# An antibody Fv against a Rhodococcus A/B barrel protein

The starting design is an antibody Fv set against a stress-response A/B barrel domain-containing protein from Rhodococcus. Its heavy chain faces acidic patches, while its light chain lies along a helix. All structures and changes in binding described here come from computation, not measurement.

Target: MLNHVVTFKWKQDISDEHIESFHEALSAVSEKIPEVVEYRYGRDLALKPGSGDYAISATFEDVPDFRTYLAHPDHVRLVQEFISVMAESYSSVQIEFASR

Starting design: VH: QVQLVQSGAEVKKPGASVKVSCKASGYTSTNYGIHWVRQAPGQGLEWMGRIRWDTGSTKYAPRLQDRVTMTRDTSTSTVYMELSSLRSEDTAVYYCARASTTNYYEDPYWGQGTTVTVSS VL: DVVMTQSPLSLPVTLGQPASISCKSSQSLLPDGTNAGLNWFQQRPGQSPRRLIYEVSNLDSGVPDRFSGSGSGTDFTLKISRVEAEDVGVYYCMQDLPYPFTFGQGTRLEIK

Co-folded model of the target and the binder:
């Protein structure tokens, strides 16, 4: 299986209300895109200095399902309306793992 | 030295079913799928579906999903494709192919093909 | 379903000359700047298909470097810099972005 992990650092002046709106939008994405096997997301817990601000972890059966997620209109809107406006930077990694 | 060996040619009447086997030899513990692709005489290639080896999870082409079933037998390293309610347009060579689900740089392996003829 | 359209459908080529095959998709295969799910297959007479190229431009192992792939969005191209006798066969593009996977109609390459 494939796990896609993204971490964000927010721009200066991003409000808690804006982050909560993003959180709600992510919840809606997980319900609308059946290719997503597991979807976890949330604020950094401030447990370690130098951590990012927010993370998304998404699981897929294979690469075609991951590409379908990236191309999905609801994901595209999420990027355009939230990520592009809120993020100063982000990084992602895609890893393979065995599941059952 | 992975090899995919398919079952022999079949002749069927309209309305019957056919079950083609695809046996892998060699080690198969990696994340991969077995895909089925068919080719009618003088025509191009049509993807029919795939089954994941590790989970048995399937995806089918929508225009075939009511008639195709893919299963696997882990004890014999064999995948089966069953096509029901056969029509003359189902006459084709049926190929199985093994591909990694995540590592596209790994070359896929193909079976030799199985000719299925549907005639009245 | 994504429709893949190849041209030409028949391609007679003089031995040693270049060949070029076009493939167009009915929708973009490069959403959000990711790698395109565009592949090229060769089927020699009487044989099973063989993948030559994955993700637009990456050659599979054992594929001669006279083969190359390029393109983006909806427009993709397979090139053979110098056609050899063993290149005779039918060439297919295939997309694997969303299910179901779909092939182009095929281009039959022949030596004049």
């Amino acid at each position: 299986m494939l796990n896609h992990v993204v971490t964000f650092k927010w721009k200066q002046d991003i409000s808690d209300e804006h982050i909560e709106s993003f959180h709600e939008a992510l919840s809606a994405v997980s319900e609308k895109i059946p290719e997503v096997v597991e979807y976890r997301y949330g604020r950094d817990l401030a447990l370690k200095p130098g951590s990012g601000d927010y993370a998304i972890s998404a699981t897929f059966e294979d690469v075609p399902d991951f590409r379908t997620y990236l191309a999905h209109p609801d994901h595209v809107r999420l990027v355009q309306e939230f990520i592009s406006v809120m993020a100063e930077s982000y990084s992602s990694v895609q890893i393979e793992f065995a599941s059952r | 030295q992975v090899q995919l060996v398919q079952s022999g040619a079949e002749v069927k009447k309209p309305g019957a079913s056919v079950k083609v086997s695809c046996k892998a030899s060699g080690y198969t513990s990696t994340n991969y799928g077995i895909h089925w692709v068919r080719q009618a005489p003088g025509q191009g290639l049509e993807w029919m579906g795939r089954i994941r080896w590790d989970t048995g999870s399937t995806k089918y082409a929508p225009r075939l999903q009511d008639r195709v079933t893919m299963t696997r037998d882990t004890s014999t390293s064999t995948v089966y494709m069953e096509l029901s309610s056969l029509r003359s347009e189902d006459t084709a060579v049926y190929y199985c192919a093994r591909a990694s689900t995540t590592n596209y740089y790994e070359d896929p392996y193909w079976g030799q093909g199985t000719t299925v003829t549907v005639s009245s | 379903d994504v429709v893949m359209t190849q041209s030409p459908l028949s391609l007679p080529v003089t031995l040693g000359q270049p060949a070029s095959i076009s493939c167009k998709s009915s929708q973009s295969l490069l959403p959000d700047g990711t790698n395109a799910g565009l592949n090229w297959f060769q089927q020699r007479p009487g044989q099973s298909p063989r993948r030559l190229i994955y993700e637009v431009s990456n050659l599979d192992s054992g594929v001669p470097d006279r083969f190359s792939g390029s393109g983006s969005g909806t427009d993709f191209t397979l090139k053979i810099s110098r056609v050899e006798a063993e290149d005779v066969g039918v060439y297919y593009c295939m997309q694997d972005l969303p299910y179901p996977f779909t092939f182009g109609q095929g281009t039959r390459l022949e030596i004049k």

Numbering runs sequentially along each chain. Heavy-chain R50 forms salt bridges with target E61 and D62, heavy-chain K59 pairs with target D65, and CDR-H3 reaches target V63 and E96. The light chain meets target P64, R67, T68, L70 and A71. Each mutant is compared with the parent sequence, meaning the best design so far.

## The acidic strand and loop

Q: Heavy-chain N103 hydrogen-bonds to target E96. What does N103->R do?

A: It is predicted to improve binding greatly and joins the parent sequence. The arginine lies against target E96 and forms a salt bridge, so charge pairing is the likely benefit. Heavy-chain T30 and T102 also gain packing on target A98 and L2, respectively, although heavy-chain N31 loses its hydrogen bond to E96.

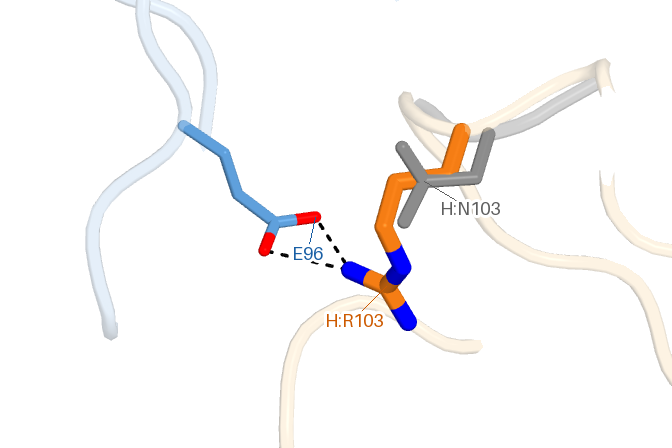
Heavy-chain N103->R beside target E96, with the old side chain gray, the new one orange and the target blue. In every panel, a dashed line is a polar contact in that particular model; the discussion ignores those that don't recur across predictions.

Q: Heavy-chain R52 hydrogen-bonds to the backbone of target E61, and light-chain D32 grazes target L70. How do R52->Y and D32->Y fare together?

A: The mutant ranks worse. Y52 meets target E61 and hydrogen-bonds to D62, and Y32 rests on target A71. However, heavy-chain T30 and N31 lose contacts with target A98, M1 and E96, which may outweigh those gains.

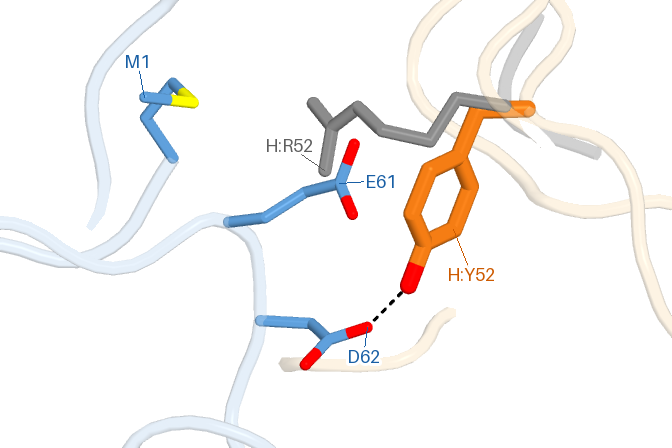
Heavy-chain R52->Y with target M1, E61 and D62.

Q: Heavy-chain R103 pairs with target E96, while light-chain P98 brushes target T68. What follows from R103->L with P98->L?

A: The pair comes out far behind in the prediction. L98 packs against target T68, but L103 hardly reaches E96. The lost salt bridge is the likeliest cause, though the substitutions are not tested separately.

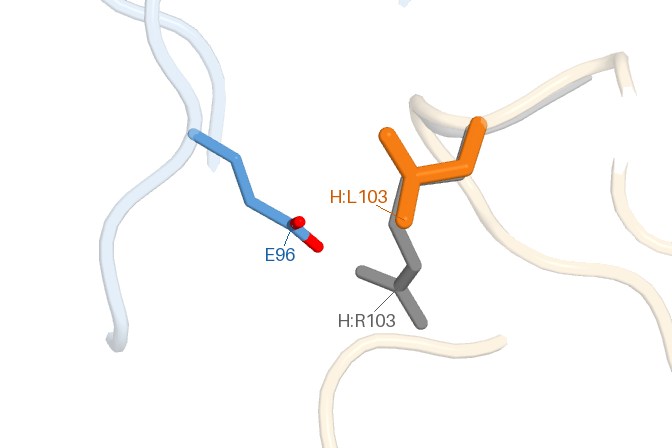
Heavy-chain R103->L with target E96.

Q: Heavy-chain T102 sits against target L2 and E96, hydrogen-bonding to the latter. What about T102->H?

A: It is expected to hurt badly. Histidine keeps only marginal contact with target E96, heavy-chain R103 loses its packing there, and the backbone hydrogen bond between heavy-chain T101 and target V63 disappears. Histidine seems to unsettle its neighbors in the loop.

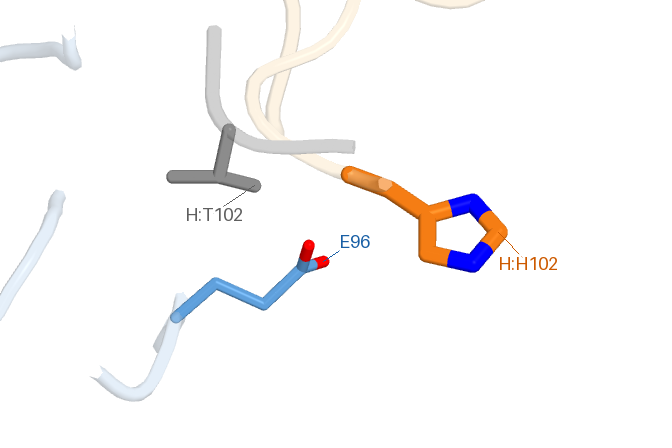
Heavy-chain T102->H near target E96, with the old binder overlaid on the new pose.

Q: Heavy-chain T102 has those same contacts, and light-chain A36 skims target R67. How does T102->R with A36->E compare?

A: It ranks far worse. Despite complementary charges, R102 forms no salt bridge with target E96, nor E36 with target R67. The backbone bond to target V63 is again lost, suggesting a similar disturbance of CDR-H3.

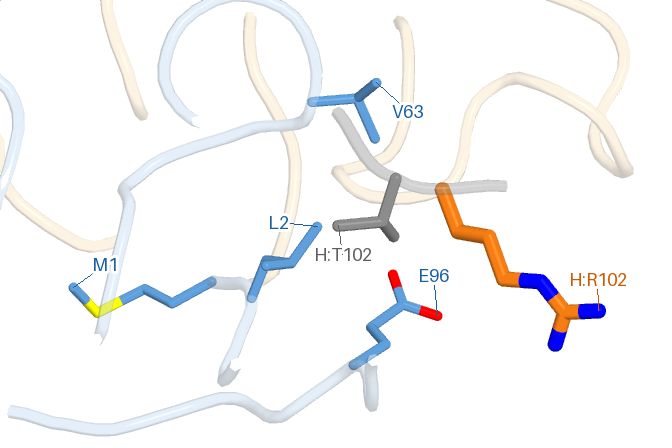
Heavy-chain T102->R with target M1, L2, V63 and E96.

## The helix face

Q: Light-chain G37 makes only slight contact with target R67. What does G37->L do?

A: It is predicted to destabilize the complex. Leucine packs against target R67 and light-chain T34 gains a hydrogen bond to it, but R67 loses its salt bridges to light-chain E55 and D96 and its packing with light-chain P31. The added bulk probably displaces this group of partners.

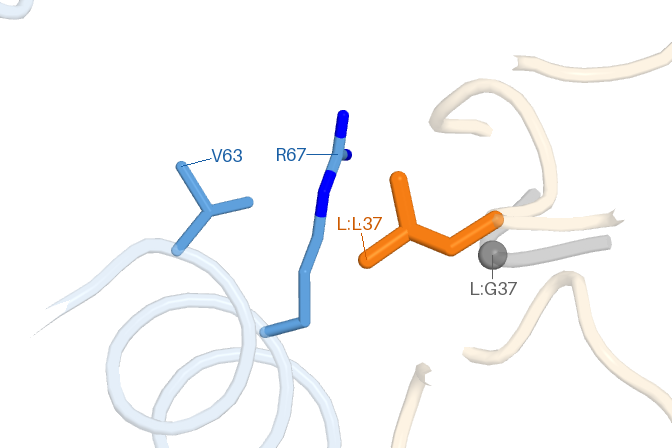
Light-chain G37->L with target V63 and R67.

Q: Heavy-chain Y104 rests on target V63, and light-chain P31 on target R67. What happens with Y104->W and P31->Y?

A: The mutant comes out ahead in the prediction, and both substitutions carry forward. W104 covers target V63 and P64. Y31 lies against target R67 and L70, hydrogen-bonds to R67 and makes a backbone-to-backbone bond with A71. Broader coverage of the helix plausibly offsets the contacts lost at target E96, F97 and A98, but neither substitution can be credited alone.

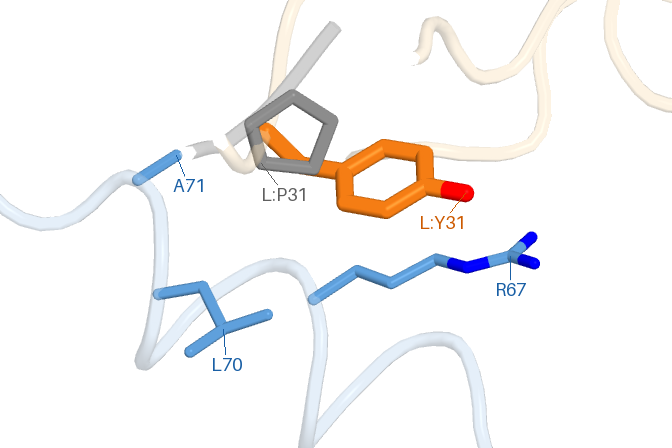
Light-chain P31->Y with target R67, L70 and A71.

Q: Heavy-chain T101 touches target D62 and bonds to the V63 backbone. Light-chain Y99 hydrogen-bonds to target D62 and lies against P64. What comes of T101->L with Y99->V?

A: Together they are predicted to impair binding. L101 keeps the threonine's contacts, whereas V99 has no lasting contact, and heavy-chain N31 loses packing on target E96. Removing the tyrosine is the more likely cost.

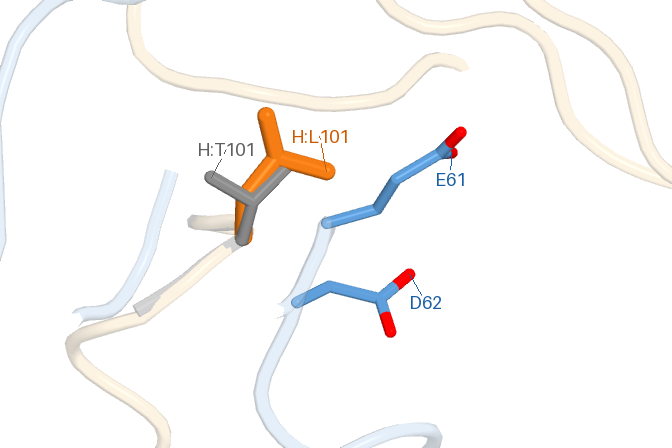
Heavy-chain T101->L with target E61 and D62.

Q: Heavy-chain S100 grazes target E96, and light-chain Y99 engages target D62 and P64. What about S100->H with Y99->F?

A: This mutant ranks far worse. H100 remains marginal, F99 holds no steady contact, and heavy-chain N31 loses contacts with target M1 and E96. The tyrosine's hydroxyl may anchor its ring, although the histidine could share the blame.

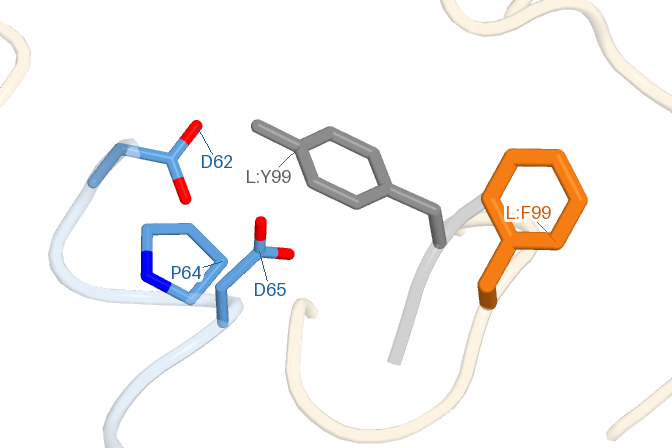
Light-chain Y99->F with target D62, P64 and D65.

Q: In the parent sequence, light-chain D96 now only brushes target P64 and R67. What does D96->A do?

A: It is expected to hurt. Alanine retains just a faint contact with target P64. The contacts explain little here, though the aspartate may attract the positive R67 from a distance.

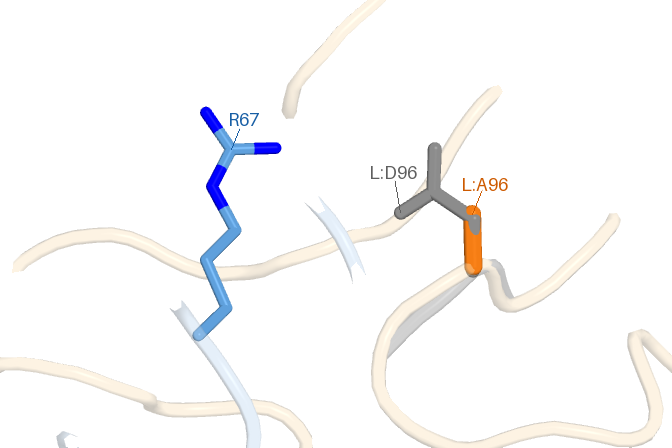
Light-chain D96->A with target R67.

Q: Light-chain Y31 engages target R67, L70 and A71, and light-chain E55 forms a salt bridge with R67. How do Y31->M and E55->H fare?

A: They are predicted to destabilize the complex severely. M31 keeps the packing but loses the hydrogen bonds, H55 trades the salt bridge for a hydrogen bond and packing, and heavy-chain W104 comes off target P64. Weaker polar interactions along the helix may be responsible.

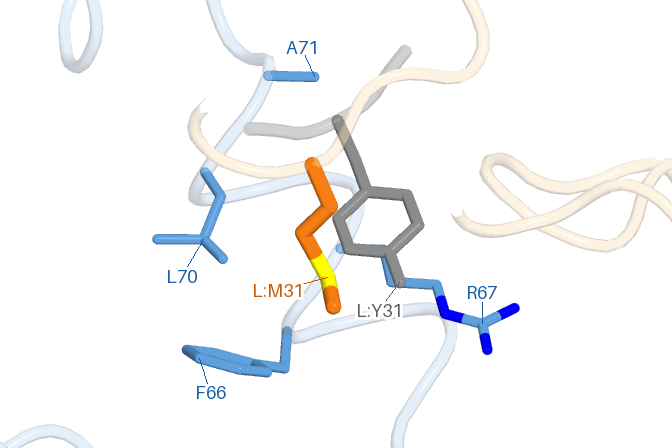
Light-chain Y31->M with target F66, R67, L70 and A71.

## The acidic loop and its surroundings

Q: Heavy-chain R52 lies against target E61 and bonds to its backbone, while heavy-chain W104 covers target V63 and P64. What follows from R52->L with W104->P?

A: The pair is expected to help, and this mutant becomes the parent sequence. L52 still packs against target E61, and P104 against V63. With contacts only lost, the gain has no evident explanation. Proline might stiffen CDR-H3 in a useful shape, but its effect is not isolated.

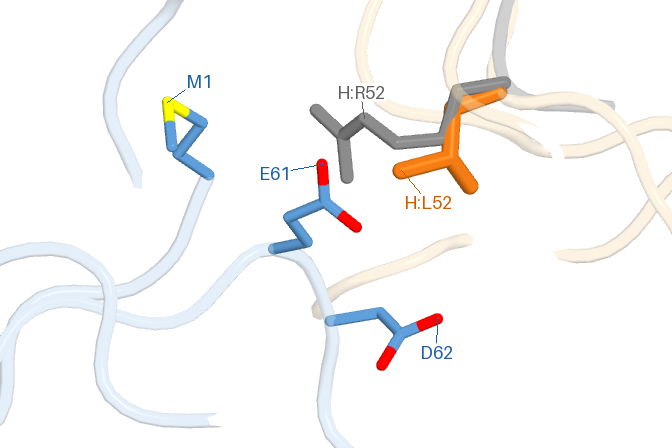
Heavy-chain R52->L with target M1, E61 and D62.

Q: Heavy-chain D54 skims target M1, A98 and S99, and heavy-chain K59 pairs with target D65. What do D54->L and K59->A do?

A: The mutant falls far behind in the prediction. L54 settles against target A98, but A59 loses hold of the target, and heavy-chain R50 loses its salt bridge to target E61. The new packing probably cannot repay the missing charge pairs.

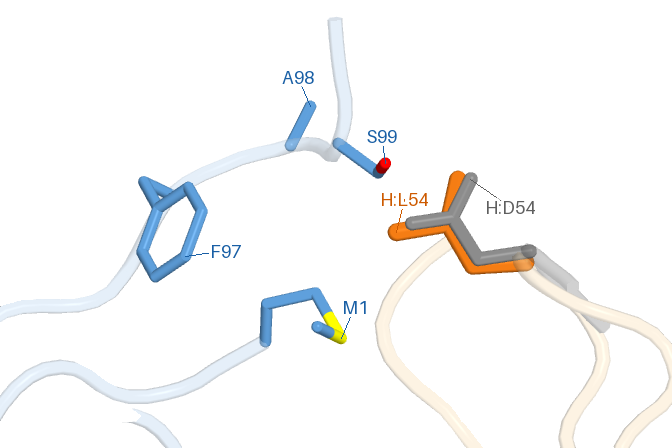
Heavy-chain D54->L with target M1, F97, A98 and S99.

Q: Heavy-chain L52 rests on target E61, and heavy-chain T101 contacts target D62 and the V63 backbone. What about L52->N with T101->P?

A: It ranks worse. N52 scarcely reaches target E61, while P101 keeps the backbone bond but not the packing on D62. Heavy-chain N31 also loses its bond to the target M1 backbone. Looser packing on the acidic loop is a plausible cause.

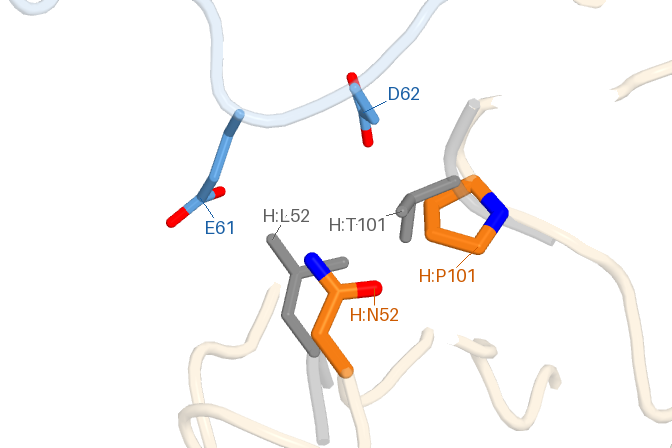
Heavy-chain T101->P and L52->N with target E61 and D62.

Q: From the same contacts with target D62 and V63, what does heavy-chain T101->P do alone?

A: It comes out about level in the prediction and is not carried forward. Proline keeps both contacts, presumably accepting the hydrogen bond through its carbonyl, while heavy-chain N31 switches its bond from target M1 to E96. This points to L52->N, alone or in combination, as the previous mutant's problem.

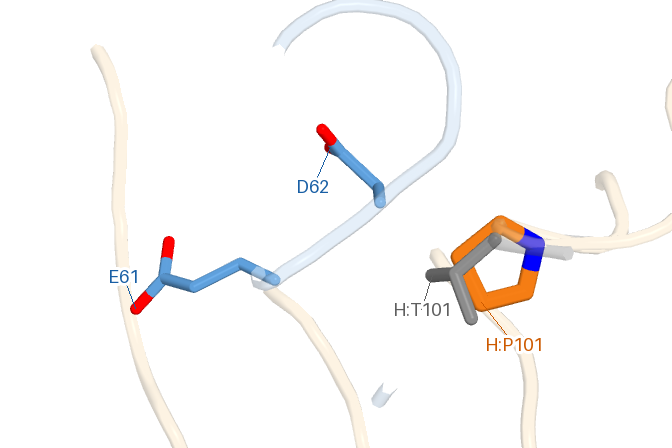
Heavy-chain T101->P with target E61 and D62.

## Side chains facing the helix and strands

Q: Light-chain E55 lies against target R67 in a salt bridge. What does E55->K do?

A: It ranks about the same, and the parent sequence stays. Lysine makes little contact with target R67. Since even charge reversal is tolerated, this salt bridge appears to contribute little here.

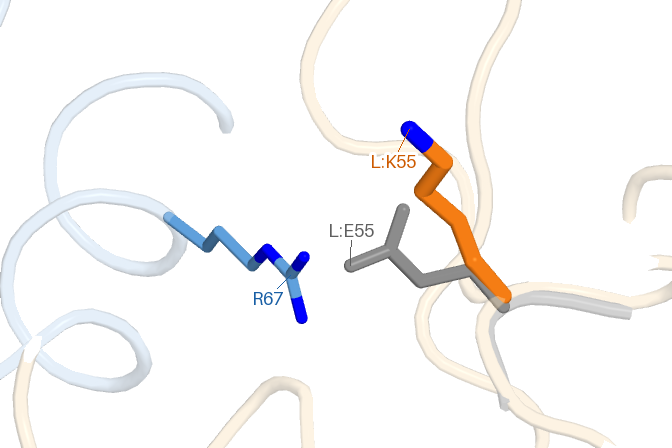
Light-chain E55->K with target R67.

Q: Heavy-chain T102 touches and hydrogen-bonds to target E96, and light-chain F101 rests on target P64. How does T102->Y with F101->I compare?

A: Predicted binding is essentially unchanged, and neither substitution is kept. Y102 spreads over target M1, L2 and E96 and bonds to the M1 backbone, while I101 makes no persistent contact. A gain and a loss may cancel. Size alone is therefore unlikely to explain the results with histidine and arginine at heavy-chain 102.

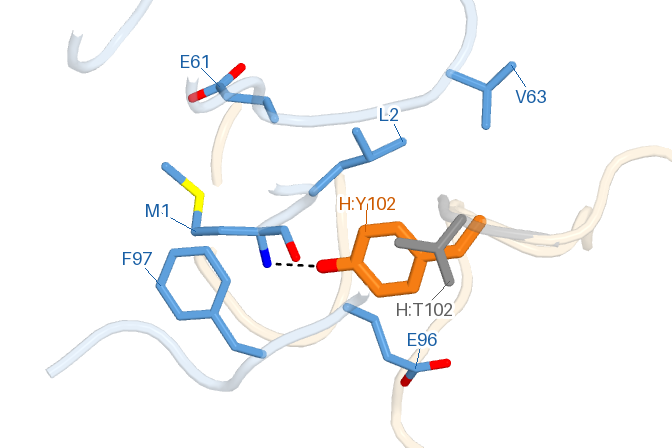
Heavy-chain T102->Y with target M1, L2, E61, V63, E96 and F97.

## The whole interface

The best design carries heavy-chain R52->L, N103->R and Y104->P, plus light-chain P31->Y. It ranks far better than the start, and its interface is predicted with confidence.

Final design: VH: QVQLVQSGAEVKKPGASVKVSCKASGYTSTNYGIHWVRQAPGQGLEWMGRILWDTGSTKYAPRLQDRVTMTRDTSTSTVYMELSSLRSEDTAVYYCARASTTRPYEDPYWGQGTTVTVSS VL: DVVMTQSPLSLPVTLGQPASISCKSSQSLLYDGTNAGLNWFQQRPGQSPRRLIYEVSNLDSGVPDRFSGSGSGTDFTLKISRVEAEDVGVYYCMQDLPYPFTFGQGTRLEIK

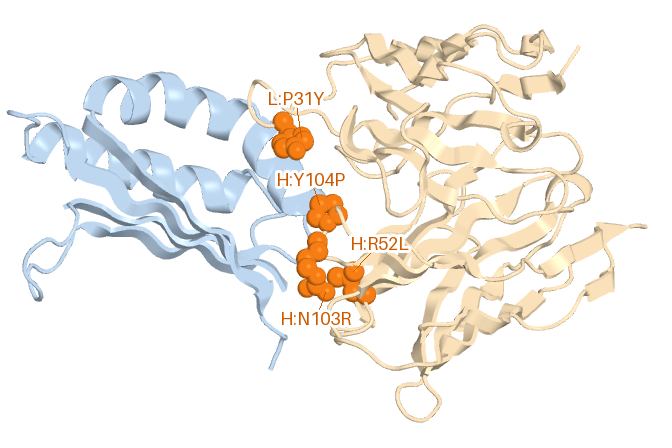
The final complex, with the target pale blue, the binder pale orange and side chains that differ from the start as orange spheres.

The predictions favor positive side chains that actually reach the target's acids. The clearest case is heavy-chain R103 at target E96, with less direct support for heavy-chain R50 at target E61 and D62 and heavy-chain K59 at target D65. They also favor leucine at heavy-chain 52 together with proline at 104, and a CDR-H3 that keeps its backbone bond to target V63. Threonine or proline serves at heavy-chain 101, and threonine or possibly tyrosine at 102.

Along the helix, the predictions favor tyrosines that both pack and hydrogen-bond at light-chain 31 and 99, although that evidence comes from paired substitutions. Aspartate is preferred to alanine at light-chain 96, while light-chain 55 need not be acidic. They disfavor histidine and probably arginine at heavy-chain 102, leucine at light-chain 37, and trading the heavy chain's salt bridges for nonpolar contact.